The target is a bacterial protein containing a DUF4469 domain, and the sequence here may be just that domain. Its site is mostly loops: one rich in glycine and proline, one crowded with charges, and one carrying an exposed phenylalanine.

Target: MRKAAGLYKQFQPDKYELSSSKGQVKIFGRKIGPPSKRITLHQKGLKITGAQIIRIDKRGNQEFAAARINHLPTFEQVRLHSQETLFPGTYEITIDFLAKPNQQTESPKRNLFPCIDEPEAWTNATIEIT

Starting antibody Fv: VH: DVQLQESGPGLVKPSQSLSLTCSVTGYSITSTQSWNWIRQFPGNKLEWMGYISSKGKSGYNPSLKNRVSITRDTSKNQFFLKLNSVTAEDTARYYCTRERAALDYWGQGTLVTVSA VL: DIVMTQSQKFMSTSVGDRVSITCKASQNVDIELAWYQQKPGQSPKLLIYSASFRFTGVPDRFTGSGSGTDFTLTINNMKSEDLADYFCQQYDSNVLTFGAGTKLELK

This is the structural model for those sequences.
């Protein structure tokens, strides 16, 4: 049970550098874990400013309103809260973020963009960065 | 809680049209889920007839060809089944359902008999 | 259409038994598989979705397993209220299809 709420992941793009303080990432992934109203993301040094959750469905894409974005910097996390339960299936998650200016530390790839931090609940994730 | 209730005539003559209403309470038919008609024949075989999405797009089982249409009235939170040119083989219990991944809520079902 | 085959039309069982009902899809449906229970005079009720997740309120003696083409519904510690028809149904395709059902009966 504890591992179902665990963290991680993500994807590794071959190369990426932010050219500005603003960024957007699209995460295409398959939710295989239990239904939930939350998506936990890993991020460090970023501010999540917007999120869109779309389920890719045979009946047409289903957009879920993100009711709240809750930053948990002590755990290097942010949580997206959906008004409706997210069932297993294929999702496109679009995340808008700001990188903090004047960040002096060498950033590992995990500081370049947010990524899903629920490795036991998601699979087949691919990432597009813009 | 979400509830679905079918209504309509229980007896229809051959060659006429079968028309049913599904009344939905506790959830808007324009929210994110889709809405379906399922029928169950004597002998218990279940057949999916078609859907209407939260955006009003309909799709149908090809086995019913052009005989079926599914529409809605969002102001009444209702969706409808019309099946044209019925025969005795269309005698079944008709259910409306909500689709959220699977079919999670079903109406009570209404028996429709096609007989002269 | 994706054909869903439940090869066991009837199964005789006793209270307390472990019962396994099988379902085979004619092509890969991944985990897009549901199980429904139907008692006499009632509408079908969702038991399992995504092959293995119990719907709200379903007792934990019901478990679903499998992926791809072969699926199983298992009832542990069978109870008299579990005597019913059980249907599998795939929702991978735009056209939803059901198995013919398996009826559980007392020995």

Every structure and effect on binding here comes from computation, not experiment. Numbering is sequential along each chain. Antibody residues are labelled heavy or light, and all others are the target's.

At the start, heavy CDR-H1 hydrogen-bonds to Q62 and E84, heavy CDR-H3 and light CDR-L3 meet K58 and R59, and light-chain aromatics cover G33 to P35. Each mutant is built on and compared with the incumbent, the best design so far.

## Mutant 1

Light F53W enlarges the CDR-L2 ring lying on G33 and P34, and light L96Q makes polar a CDR-L3 residue grazing K58 and R59. Together they likely make a far looser binder. The model cannot place the antibody reliably, so contacts offer no explanation.

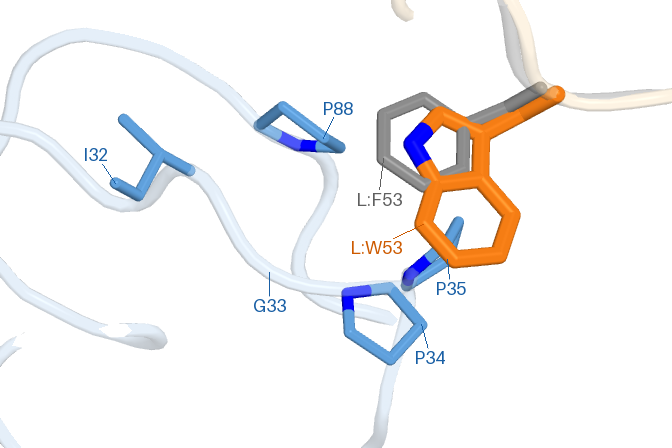
Light F53W beside target I32 to P35 and P88, with the old side chain gray, the new one orange and target residues blue. Only one of the repeated predictions is pictured each time, with dashes for its possible hydrogen bonds; the discussion ignores those that don't recur across predictions.

## Mutant 2

Light Y91Q, D92F and L96A rework CDR-L3. The tyrosine makes a backbone hydrogen bond to K58, which the aspartate brushes, and the leucine grazes K58 and R59. The trio is predicted to be affinity-enhancing and becomes the incumbent. The new side chains touch only lightly, but heavy W48 now meets R59 and heavy K55 pairs with E63, while heavy E99 loses its K58 salt bridge. Perhaps trimming bulk lets R59 settle between the chains.

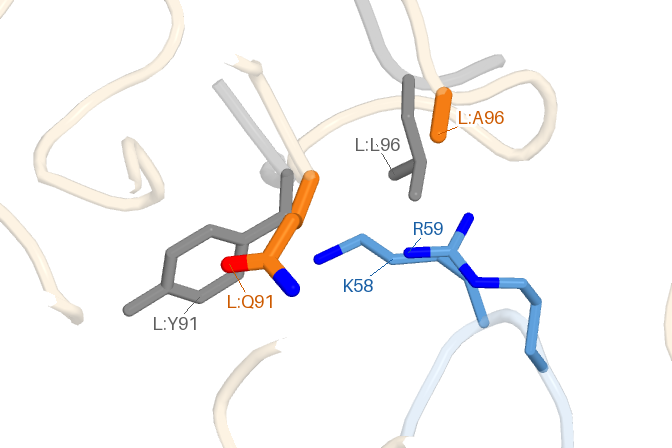
Light Y91Q and L96A near target K58 and R59.

## Mutant 3

In CDR-H3, heavy E99D shortens an acid that pairs with R59 but sits near D57, and heavy A101P replaces an alanine against F87. The substitutions enhance predicted affinity, and both are kept. The aspartate holds the salt bridge without crowding D57, and the proline stays on F87. Less repulsion or a stiffer loop could be responsible.

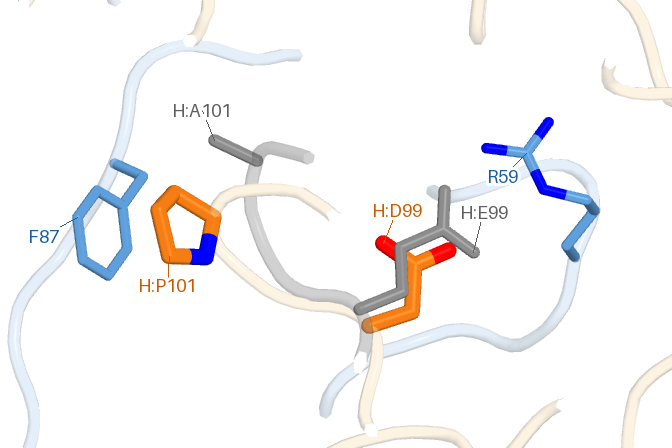
Heavy E99D and A101P with target R59 and F87.

## Mutant 4

Heavy S53G removes a CDR-H2 side chain skimming G60, and light N94S shortens one skimming K58 and R59. Predicted affinity holds steady, and the incumbent stays. The glycine loses touch and the serine remains marginal, suggesting that neither original side chain contributes much here.

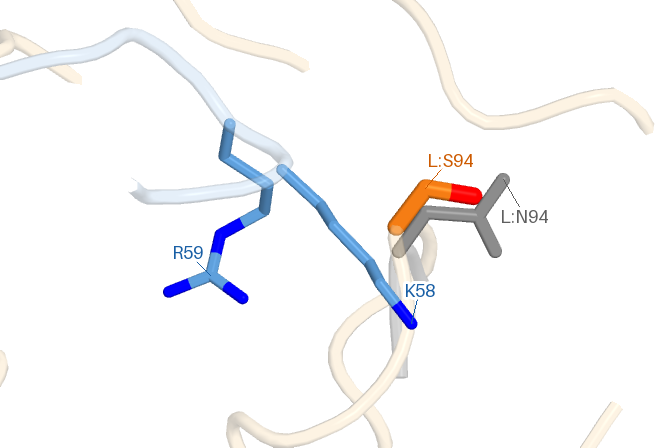
Light N94S near target K58 and R59.

## Mutant 5

Heavy P101T replaces the proline on F87, and light D30G strips a CDR-L1 residue with no stable contact. This likely gives a much looser binder. No dependable pose emerges. Losing the proline is the natural suspect, though glycine could also loosen CDR-L1.

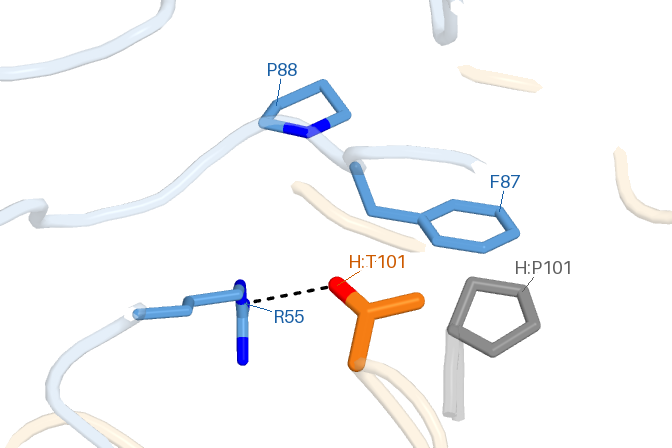
Heavy P101T near target R55, F87 and P88.

## Mutant 6

Heavy P101I puts a branched hydrocarbon in place of the proline on F87, and light F53Y adds a hydroxyl to the ring against P34, P35 and P88. The pair is predicted to be strongly affinity-reducing. Placement is again uncertain, but hydrophobicity alone may not replace proline's compact shape.

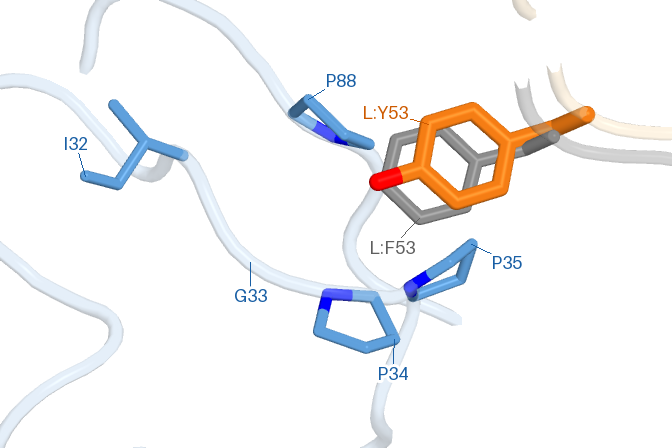
Light F53Y beside target I32 to P35 and P88.

## Mutant 7

Heavy Y27R replaces a tyrosine hydrogen-bonded to E84. Heavy R100F removes an arginine that pairs with D57 and leans on R55 and Q62, close to the positive charges of R55 and R59. The swaps reduce predicted affinity. The new arginine pairs with E84 and the phenylalanine contacts Q62, F64 and F87, but heavy Q33 loses its bond to Q62 and heavy K55 leaves E63. Those losses may outweigh the gains.

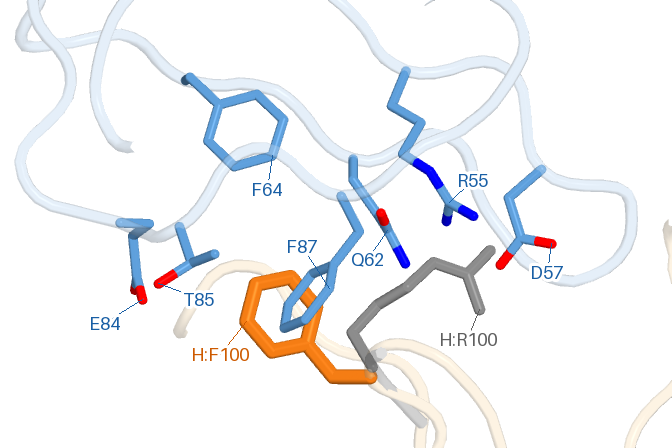
Heavy R100F among target R55, D57, Q62, F64, E84, T85 and F87.

## Mutant 8

Heavy S31G removes a hydrogen bond to E84, and heavy R100P removes the arginine paired with D57. Modelled affinity is about unchanged, so neither is kept. The glycine loses contact, the proline still rests against R55 and Q62, and heavy T32 gains a bond to Q62. The salt bridge looks dispensable, perhaps because nearby like charges offset it.

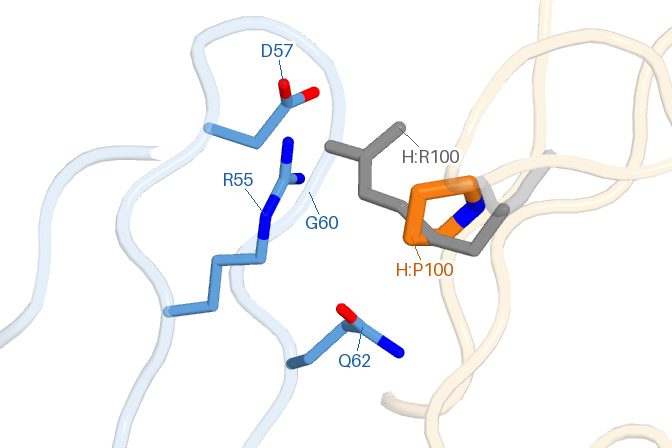
Heavy R100P near target R55, D57, G60 and Q62.

## Mutant 9

Heavy Y51R replaces a CDR-H2 tyrosine on R59 and G60, and light Y49R a framework tyrosine on P35 and F87. The binder is likely far looser. The arginines keep R59 and F87 respectively but lose G60 and P35, and heavy W48 leaves R59. Flexible cations are probably poor substitutes for flat rings, especially beside a target arginine.

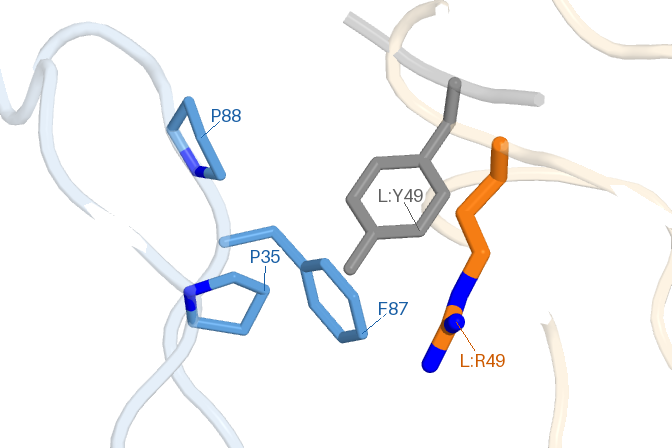
Light Y49R near target P35, F87 and P88.

## Mutant 10

Heavy D99E lengthens the acid paired with R59, and light F53Y again alters the ring on P34, P35 and P88. The prediction is affinity-reducing. The tyrosine keeps those contacts, while the glutamate holds R59 but approaches D57 again, which fits a repulsion penalty. Since light F53Y docks here, heavy P101I is the likelier cause of mutant 6's collapse.

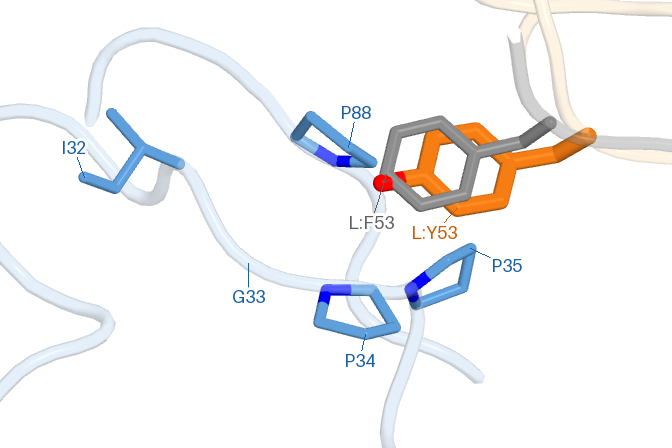
Light F53Y beside target I32 to P35 and P88.

## Mutant 11

Heavy S34E replaces a CDR-H1 serine hydrogen-bonded to the R59 backbone, and light I31M changes a residue without lasting contact. These substitutions sharply reduce predicted affinity. The complex is too uncertain to read, but glutamate may be too long for that spot and too near D57.

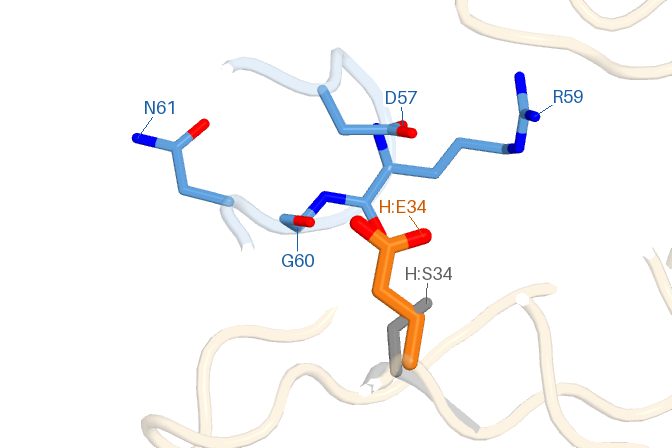
Heavy S34E, laid onto the incumbent's pose, near target D57, R59, G60 and N61.

## Mutant 12

Heavy P101W replaces the proline on F87, light D30E lengthens an acid with no stable contact, and light A96L restores bulk where alanine grazes R59. Predicted affinity falls steeply. There is no trustworthy pose, though crowding at F87 or R59 is plausible.

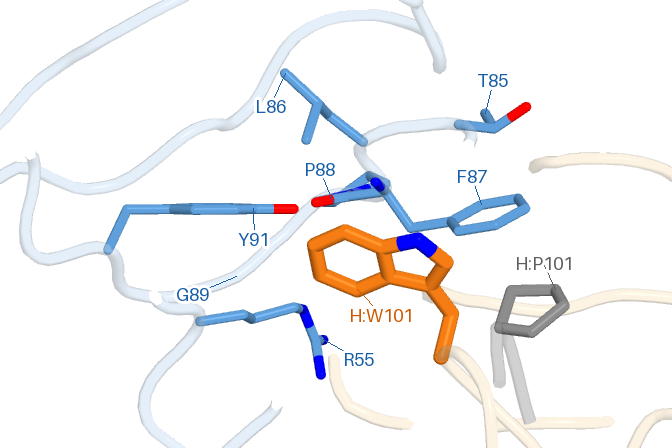
Heavy P101W, laid onto the incumbent's pose, near target R55, T85 to G89 and Y91.

## Mutant 13

Heavy P101L puts leucine in place of the proline on F87, while light I31L conservatively changes a residue that holds no contact. The result is likely a far looser binder, again without reliable docking. Alanine and proline both fit at heavy 101, whereas threonine, isoleucine, tryptophan and leucine all accompany collapse. That suggests tight space, although each comes with other swaps.

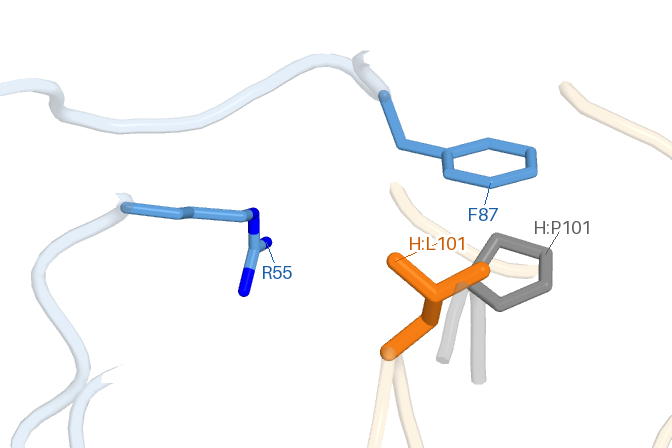
Heavy P101L near target R55 and F87.

## Mutant 14

Heavy Q33F replaces a CDR-H1 glutamine hydrogen-bonded to Q62 and E84, and light Q91Y restores the original tyrosine where glutamine lies against R59. The pair is predicted to be affinity-enhancing and becomes the incumbent. The phenylalanine lies across Q62 and E84. Backbone hydrogen bonds now link light Y91 and light N94 to R59, and heavy R100 to R55 and Q62, although heavy D99 loses its salt bridge. A closer overall fit may explain the gain, which cannot be assigned to either swap.

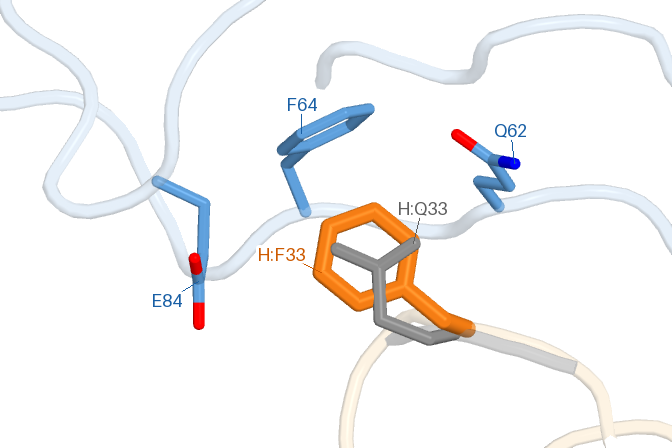
Heavy Q33F with target Q62, F64 and E84.

## Mutant 15

Heavy T32R replaces a threonine against Q62 and F64. Heavy R100Q changes the arginine that touches F87 and makes backbone bonds with R55 and Q62, and light F53Y alters the ring on G33 to P35 and P88. The swaps greatly reduce predicted affinity. The new arginine bonds to E63 and E84, but the glutamine keeps only F87 and the tyrosine loses P35 and P88. The added salt bridge apparently cannot repay a poorer fit.

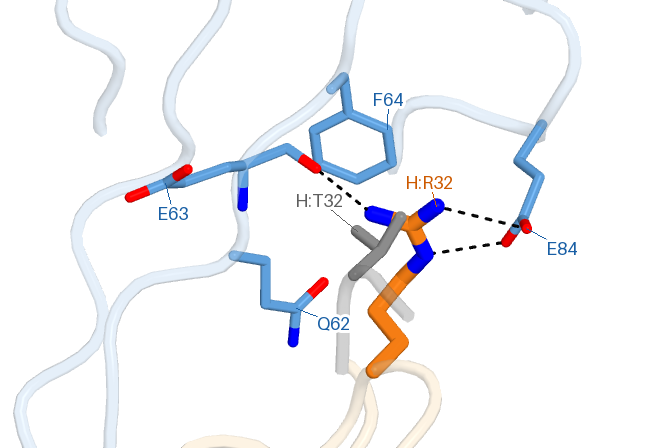
Heavy T32R with target Q62, E63, F64 and E84.

## Mutant 16

Heavy T32G removes the side chain against Q62 and F64, and light N94E makes acidic a residue with a backbone bond to R59. Predicted affinity drops sharply. The glutamate keeps that bond without gaining a salt bridge, while the glycine merely brushes Q62 and light S50 leaves P88. Lost cover over F64 is a plausible cause.

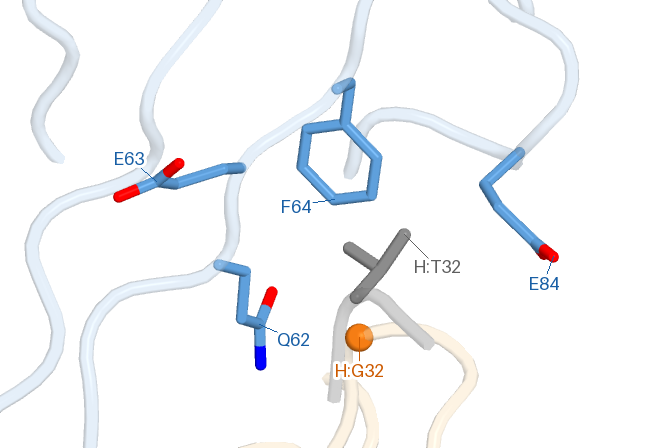
Heavy T32G near target Q62, E63, F64 and E84.

## What the target wants

The best design is mutant 14, carrying heavy Q33F, E99D and A101P with light D92F and L96A. It is predicted to bind far better than the start, with a moderately confident interface.

Final sequence: VH: DVQLQESGPGLVKPSQSLSLTCSVTGYSITSTFSWNWIRQFPGNKLEWMGYISSKGKSGYNPSLKNRVSITRDTSKNQFFLKLNSVTAEDTARYYCTRDRPALDYWGQGTLVTVSA VL: DIVMTQSQKFMSTSVGDRVSITCKASQNVDIELAWYQQKPGQSPKLLIYSASFRFTGVPDRFTGSGSGTDFTLTINNMKSEDLADYFCQQYFSNVATFGAGTKLELK

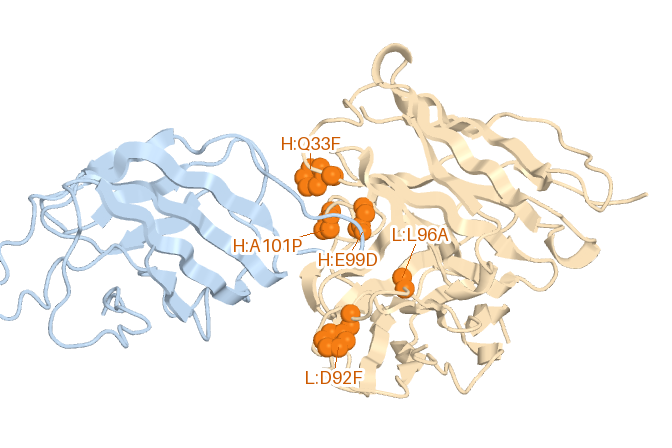
The final complex, target pale blue and antibody pale orange, with side chains that differ from the start as orange spheres.

The predictions favor enclosing R59 with aromatics at heavy W48, heavy Y51 and light Y91, small residues at heavy S34 and light A96, and backbone hydrogen bonds from light CDR-L3. Near D57, they prefer aspartate to glutamate at heavy 99.

The hydrophobic patch of P34, P35, F87 and P88 suits light Y49, light F53 and a compact heavy P101. Across Q62, F64 and E84, the favored set is heavy Y27, T32 and F33, with heavy R100 alongside.

The predictions argue against bulk at heavy 101, larger rings at light 53, and trading contact tyrosines for arginine. Since no swap is tested alone, these preferences are inferences, but shape and backbone bonding appear to matter more than extra salt bridges.